Computational notebook: nanobody designs against UPF0102 protein MM35RIKEN_05680

Target, UPF0102 protein MM35RIKEN_05680 from Bacillota: MSRSVGTWGEAQVANYLRQKKFRLVAHSYRCRFGEIDLIAMDGNTLCFVEVKTRSNLSVGLPRDYVTAAKRERIRKTALFYLSEKNLDCPVRFDVAEVYRGADGGVARITYMKNAFEVEAN
Starting nanobody, numbered straight along the chain: QVQLVETGGGLVQAGGSLRLSCAASGNISSSQVMGWYRQAPGKQRELVAAIIDEIDFIYADSVQGRFTISRDNAKNAVYLQMNSLTPEDTAVYFCNAMNLGYRDNGGLQNYWGQGTQVTVSS

Predicted structure:
């Protein structure tokens, strides 16, 4: 998917999370170790969110999981964020899938809390 | 549990150098983030330097080029070499170990030392 389609998906998930009373903290957070699509607070829990934009034609197909390589980049980026912001709070790694309909709108959002773990090993 | 003990603080003249040491005990991994923070009177604690892994380091802009963080995995120790010290570096320096692990269901574990005072006189 192109960058502009990914940016649309991130915006849709951000709107979805606001409706769910999350507090958005950052969008497209980057450092030299990697990138995190969205960072948001769910109550007292800091959520690092991976956003996947999918076509409506892929509804019902097996989900792509976050690969080990991607989890490692996310781990380092999250650690950088936490260190730089001097944060000491519960954290969680979530996945949001956004399905784009034929009219260009949101056909479906599937939000998966605690969708993957990162290991400090 | 991880326990962290800092040593090496003290009084030094501006322009001088100090080396801080942090000995870690308990179950600590070479991939765990180790670092140094500092807190000056009336200020919030701030990141000074961190080692994310063998080759990935973070330095605060204010210490870049003057301070060097290093790690000795055989001794479970992390060090902060502080050169060209100024009175602005006066603070309590804290060793930190940070872990994102499955023990907390993807949560954050922070371990802190007791701190060591660094005082830089003009």
């Amino acid at each position: 998917m192109s960058r502009s389609v990914g940016t649309w998906g991130e915006a849709q998930v951000a709107n979805y999370l606001r409706q769910k009373k999350f507090r958005l903290v950052a969008h497209s957070y980057r450092c030299r170790f990697g990138e995190i699509d969205l960072i948001a607070m769910d109550g007292n829990t800091l959520c690092f969110v991976e956003v996947k934009t999918r076509s409506n034609l892929s509804v019902g197909l097996p989900r792509d999981y976050v690969t080990a390589a991607k989890r490692e980049r996310i781990r380092k980026t999250a650690l950088f964020y936490l260190s730089e912001k001097n944060l000491d709070c519960p954290v969680r790694f979530d996945v949001a899938e956004v399905y784009r309909g034929a009219d260009g709108g949101v056909a479906r959002i599937t939000y998966m809390k605690n969708a993957f773990e990162v290991e400090a090993n | 549990q991880v326990q962290l003990v800092e040593t090496g603080g003290g009084l030094v003249q501006a322009g001088g150098s100090l080396r801080l040491s942090c000995a870690a005990s308990g179950n600590i991994s070479s991939s765990q983030v180790m670092g140094w923070y500092r807190q000056a009177p009336g200020k919030q604690r701030e990141l000074v330097a961190a080692i994310i892994d063998e080759i990935d380091f973070i330095y605060a802009d204010s210490v870049q080029g003057r301070f060097t963080i290093s790690r000795d995995n055989a001794k479970n120790a992390v060090y902060l070499q502080m050169n060209s010290l100024t009175p602005e570096d006066t603070a309590v320096y804290f060793c930190n170990a940070m872990n994102l692990g499955y023990r907390d269901n993807g949560g954050l574990q922070n371990y802190w030392g007791q701190g060591t005072q660094v005082t830089v006189s003009s």

The structures here are models, and every verdict on binding was computed from such models, not measured.

1. Design 1 carried the mutation L108Y in CDR3 of the starting nanobody, the first parent sequence. Leu108 had lain against Leu82, Asp88 and Val91 of the target, a mostly nonpolar contact. The mutation was predicted to make binding worse, so the parent sequence stayed as it was. In the model, Tyr108 kept its contact with Leu82 and Val91 and its side chain formed a hydrogen bond to the backbone of target Leu87, but the contact with Asp88 was gone. Nearby, the binder's Met98 also lost its contact with Leu82. A likely reason is that the larger, more polar tyrosine suited this spot less well than leucine, even with a hydrogen bond added.

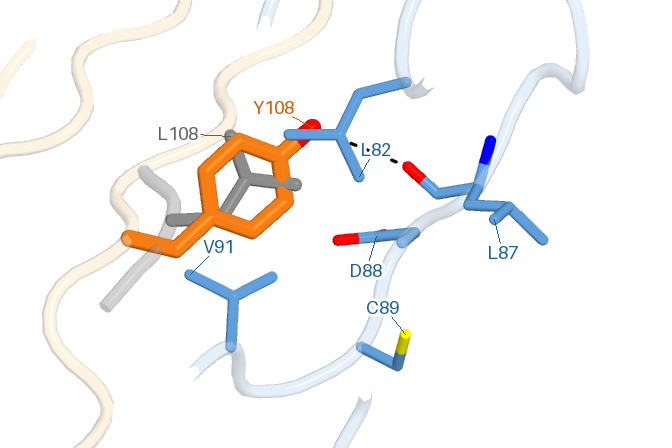
Close-up of L108Y, with the old side chain in gray, the new one in orange, and target residues Leu82, Leu87, Asp88, Cys89 and Val91 in blue. Each close-up shows one of several predicted models, with close polar atoms joined by dashes; the discussion ignores those that don't recur across predictions.

2. Design 2 carried N110V, near the end of CDR3. Asn110 had made a hydrogen bond to Asp88 of the target and rested against the same residue. Predicted affinity rose, and N110V was carried forward into a new parent sequence. Val110 still sat against Asp88 but could no longer hydrogen-bond through its side chain. Elsewhere, the binder's Gln32 now formed a hydrogen bond to target Arg75 and touched Leu79, which Ile52 of the binder also reached. These added contacts may have outweighed the lost hydrogen bond.

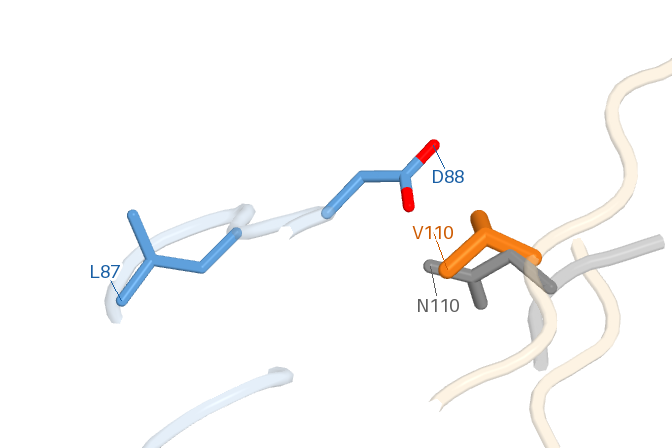
Close-up of N110V beside target residues Leu87 and Asp88.

3. Design 3 carried D56F in CDR2. In the parent sequence, Asp56 formed a salt bridge with Lys76 of the target and lay against Phe33. Predicted affinity held roughly level, so the mutation was not kept. Phe56 gave up the salt bridge but touched Phe33, Lys76 and Phe80. The binder's Ser31 gained hydrogen bonds to Arg75 and Asn121 and Ala50 reached Phe80, while Gln32 lost its contacts with Arg75 and Leu79. Aromatic contact probably made up for the lost charge pairing.

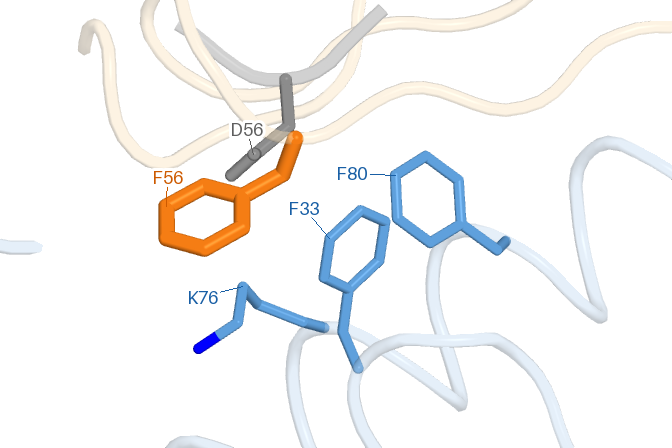
Close-up of D56F with target residues Phe33, Lys76 and Phe80.

4. Design 4 carried N105G, in the middle of CDR3. Asn105 had no steady contact with the target. The mutation was expected to leave affinity about where it was, and the parent sequence was retained. Gly105 had no steady contact either, so removing the side chain probably cost the interface little.

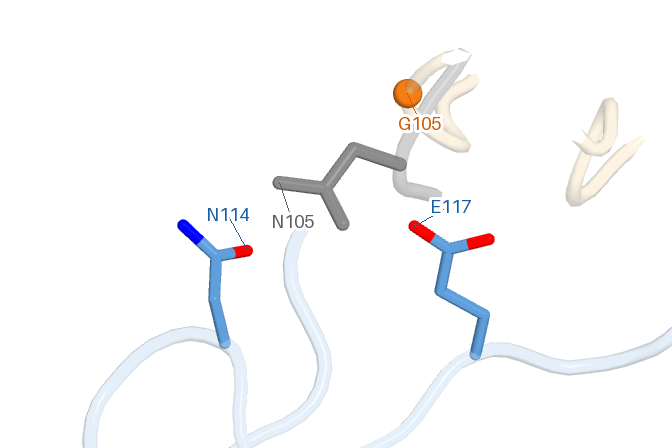
Close-up of N105G, with target residues Asn114 and Glu117 drawn.

5. Design 5 carried Y102F, also in CDR3, which removes only the tyrosine's hydroxyl. In the parent sequence, Tyr102 came just within reach of Val118 and Ala120 of the target. No meaningful change in binding was predicted, and the mutation was set aside. Phe102 made no steady contact. With so little contact to begin with, the hydroxyl was probably doing little for binding.

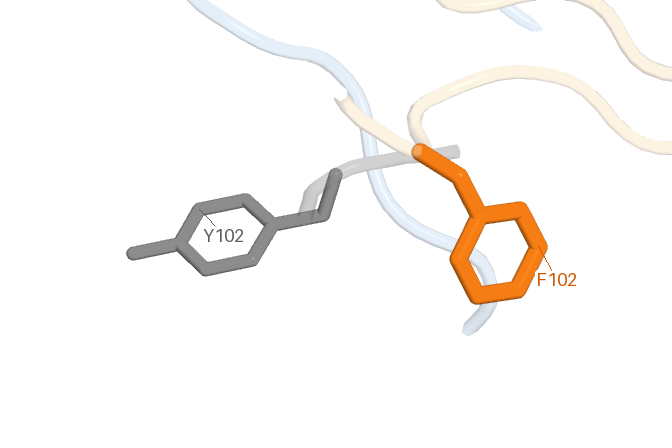
Close-up of Y102F, with the old binder laid onto the new pose and no target residue close enough to be drawn.

6. Design 6 paired L100T with G106A, both in CDR3. Leu100 had been buried among target residues Ala78, Leu79, Leu82, Val91, Phe93 and Val118, while Gly106 only grazed Val91. The pair was predicted to bind far worse, and the parent sequence stood. The model did not place the altered binder reliably, so no new contacts can be read from it. Threonine is smaller and more polar than leucine, which may explain part of the drop, but the two mutations were never separated.

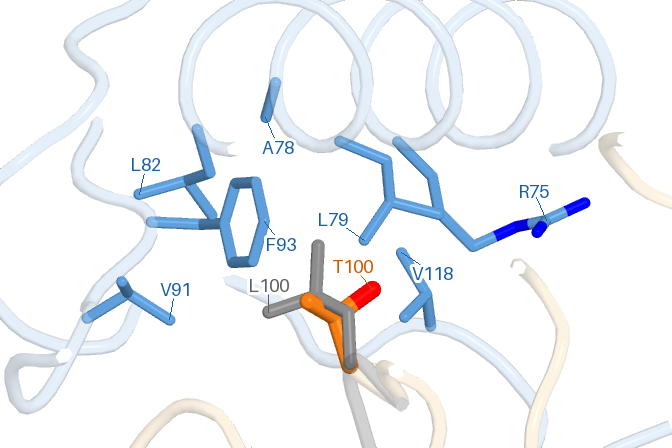
Close-up of L100T with target residues Arg75, Ala78, Leu79, Leu82, Val91, Phe93 and Val118.

7. Design 7 paired D56V with F57Y in CDR2. Asp56 had its salt bridge with target Lys76 and its contact with Phe33, and the backbone of Phe57 made a hydrogen bond to Arg32. Predicted affinity fell sharply, and neither mutation was kept. Val56 and Tyr57 each came only loosely near Arg32, so all of those contacts were lost. The binder's Trp112 also left Asn86, though Met98 gained contact with Ser83. Valine can neither pair with a lysine's charge nor offer an aromatic ring, which may have contributed, but the share of each mutation is unknown.

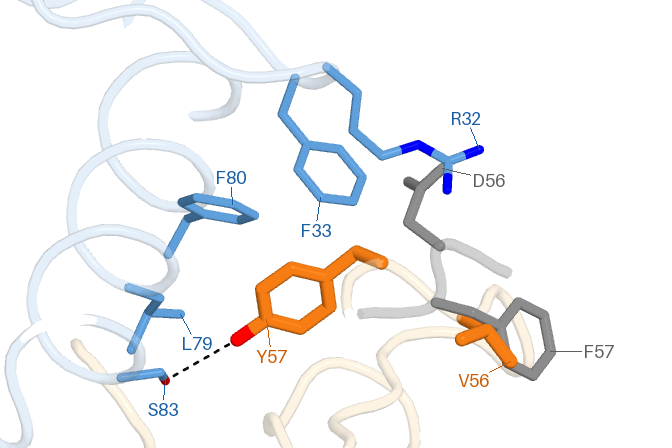
Close-up of D56V and F57Y, with the old binder laid onto the new pose and target residues Arg32, Phe33, Leu79, Phe80 and Ser83 drawn.

8. Design 8 carried V33S in CDR1. Val33 had rested against Leu79 of the target. The prediction showed no real change in affinity, and the parent sequence went on unaltered. Ser33 made only slight contact with Leu79 and Ser83, while the binder's Leu100 gained contact with Arg75. That gain may have balanced the loss of nonpolar contact.

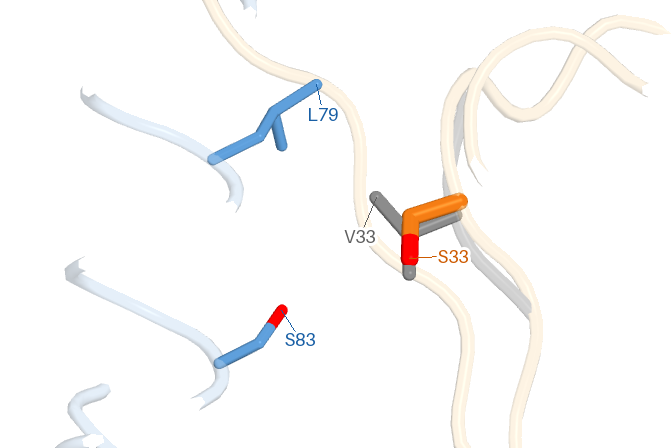
Close-up of V33S beside target residues Leu79 and Ser83.

9. Design 9 paired Q32S in CDR1 with Y102T in CDR3. Gln32 had made a hydrogen bond to Arg75 of the target and touched Leu79; Tyr102 sat at the margin, near Val118 and Ala120. The pair was expected to enhance affinity, and both mutations were carried forward. Ser32 made no steady contact and Thr102 came only slightly near Glu119, so the gain did not come from their own contacts. Instead, the backbone of the binder's Ser31 now made a hydrogen bond to Arg75, and Val33 and Ala50 both met Phe80. Asp53 lost a salt bridge with Arg75 but also moved away from the like charge of Glu72. The smaller side chains may have allowed this rearrangement, though the contacts do not show which mutation mattered.

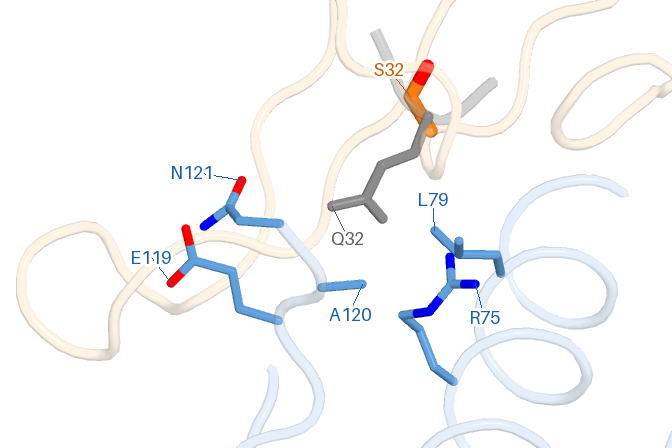
Close-up of Q32S with target residues Arg75, Leu79, Glu119, Ala120 and Asn121.

10. Design 10 carried F57P in CDR2. The backbone of Phe57 made a hydrogen bond to Arg32 of the target. The mutation was expected to reduce affinity, and the parent sequence was kept. Pro57 preserved that hydrogen bond, so its loss cannot be the cause. However, Val33, Ala50 and Ile52 of the binder all lost contact with Phe80, and Asp53 regained its salt bridge with Arg75 only by returning close to Glu72. The lost nonpolar contact around Phe80 is the likelier reason.

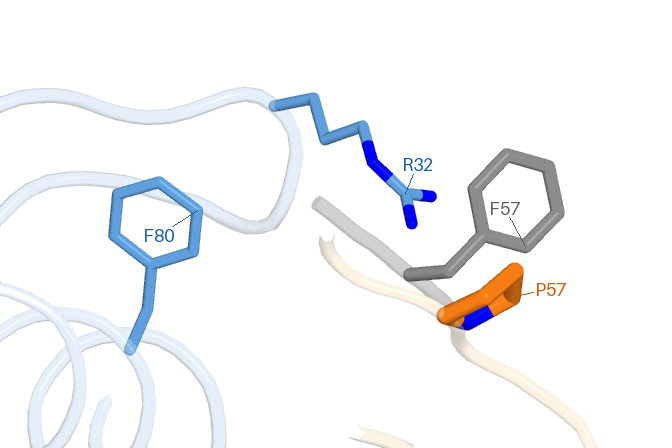
Close-up of F57P with target residues Arg32 and Phe80.

11. Design 11 paired S31V in CDR1 with I52Y in CDR2. Ser31 had made two hydrogen bonds, one from its backbone to target Arg75 and one from its side chain to the backbone of Ala120. Ile52 had touched Lys76, Leu79 and Phe80. The pair was predicted to bind far worse and was dropped. Val31 had no steady contact. Tyr52 met Phe33, Leu79 and Phe80 and formed a hydrogen bond to Ser83, yet the binder's Val33 lost Phe80 and Leu47 lost Ser83 and Glu84. Valine's side chain cannot hydrogen-bond as serine's did, which may be part of the cost, but the pair does not isolate it.

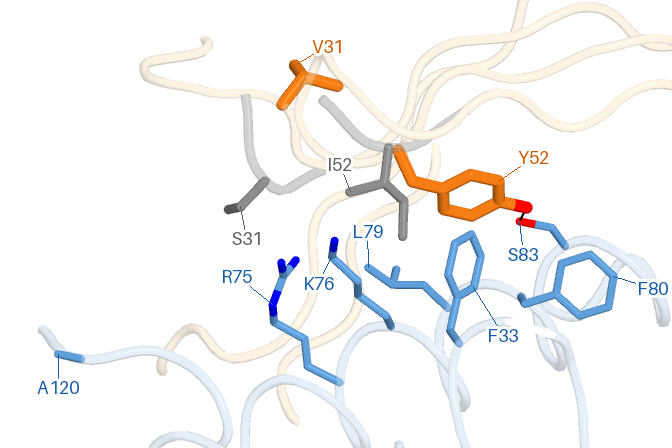
Close-up of I52Y and S31V with target residues Phe33, Arg75, Lys76, Leu79, Phe80, Ser83 and Ala120.

12. Design 12 paired S31D with A50F. Ser31 held the same two hydrogen bonds, to Arg75 and to the backbone of Ala120, and the small Ala50 rested against Phe80 of the target. A large drop in affinity was predicted, and the parent sequence remained in place. Asp31 kept the backbone hydrogen bond to Arg75 but only touched Ala120. Phe50 reached Phe33, Leu79, Phe80 and Ser83, while Val33 lost Phe80, Ile52 lost Leu79 and Leu47 lost Glu84. The bulky ring may have pushed its neighbors aside, though S31D could also have contributed.

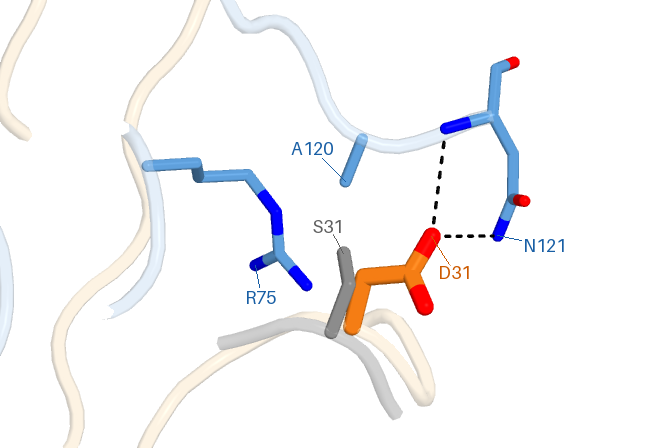
Close-up of S31D with target residues Arg75, Ala120 and Asn121.

13. Design 13 paired D56V with L108D. Asp56 now touched Phe33, Lys76 and Phe80 of the target and kept its salt bridge with Lys76; Leu108 lay against Leu82 and Val91. Predicted affinity fell by a wide margin, and both mutations were discarded. The model gave no dependable placement, so the new contacts are unknown. A charged aspartate is a poor match for Leu82 and Val91, a plausible but unseparated part of the loss.

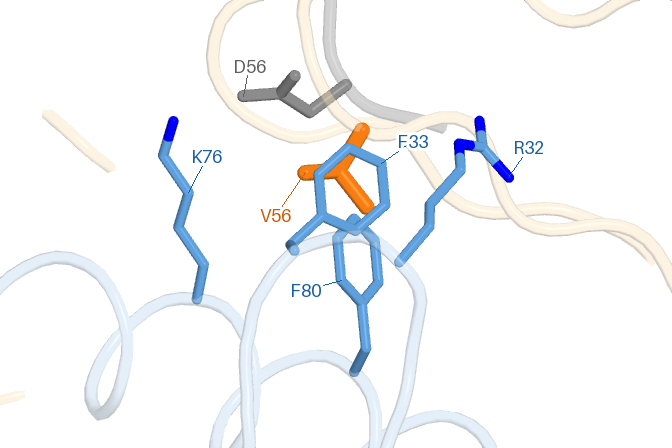
Close-up of D56V, with the variant laid onto the earlier design's pose and target residues Arg32, Phe33, Lys76 and Phe80 drawn.

14. Design 14 carried L100I in CDR3. Leu100 had touched Arg75, Leu79, Phe93 and Val118 of the target. Binding was predicted to be much the same, so the parent sequence was not replaced. Ile100 kept all of these contacts except Arg75. Leucine and isoleucine are equally nonpolar and alike in size, which fits the small effect.

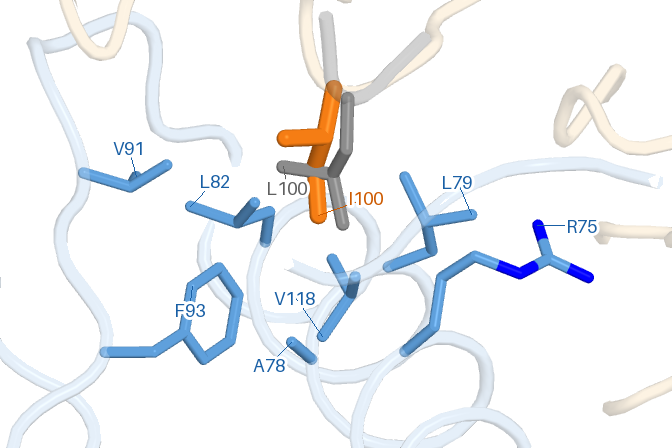
Close-up of L100I with target residues Arg75, Ala78, Leu79, Leu82, Val91, Phe93 and Val118.

15. Design 15 paired A50L with T102V. Ala50 had rested against Phe80 of the target, and Thr102 had come only slightly near Glu119. The pair was predicted to bind worse, and the parent sequence was unchanged. Leu50 made only passing contact with Ser83, and Val102 had no steady contact. The binder's Val33 also lost Phe80, and Ser31 lost its backbone hydrogen bond to Arg75. Leucine's extra bulk at position 50 may have disturbed this region, but T102V was changed at the same time.

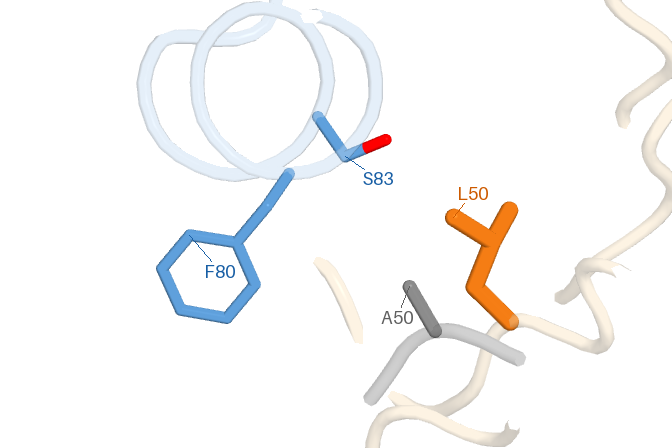
Close-up of A50L with target residues Phe80 and Ser83.

The best sequence overall was design 9, which carries N110V, Q32S and Y102T. It was predicted to bind far better than the starting nanobody.

Final nanobody: QVQLVETGGGLVQAGGSLRLSCAASGNISSSSVMGWYRQAPGKQRELVAAIIDEIDFIYADSVQGRFTISRDNAKNAVYLQMNSLTPEDTAVYFCNAMNLGTRDNGGLQVYWGQGTQVTVSS

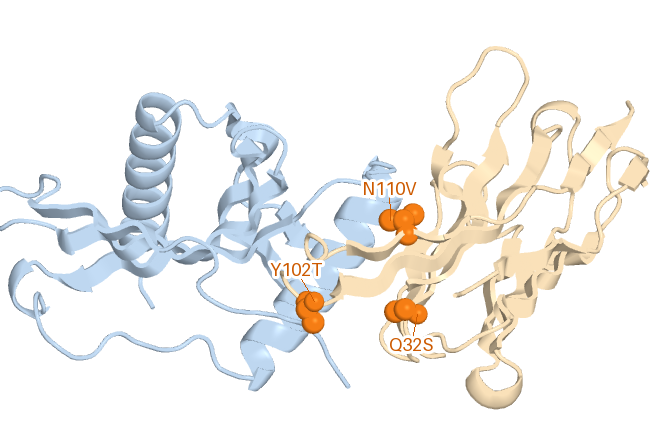
The whole final complex, with the target in pale blue, the binder in pale orange, and the side chains that differ from the start shown as orange spheres.

The predictions favor a binder that covers the target's nonpolar surface around Leu79, Phe80, Leu82, Val91, Phe93 and Val118 and places polar groups at its edges. Position 100 wants a nonpolar side chain: leucine and isoleucine scored alike, while threonine appeared only in a pair that fell sharply. Position 108 favors leucine over tyrosine, and aspartate there was part of another large loss. At position 110, valine beside Asp88 was preferred to asparagine.

Around Phe80, alanine at position 50 looks best kept, since both larger replacements came in losing pairs. Ile52 and Ser31 also deserve caution, although their mutations were never tested alone. At position 56, aspartate can pair with Lys76, and phenylalanine did about as well in an earlier parent sequence; valine featured in two large losses, each alongside a second mutation. Phe57 is better not replaced by proline. Position 33 tolerated serine, and position 105, which has no steady contact, tolerated glycine. Position 102 also makes little contact, and its change to phenylalanine had little effect. What to avoid, then, is polarity or charge against the nonpolar surface, and added bulk at position 50 near Phe80.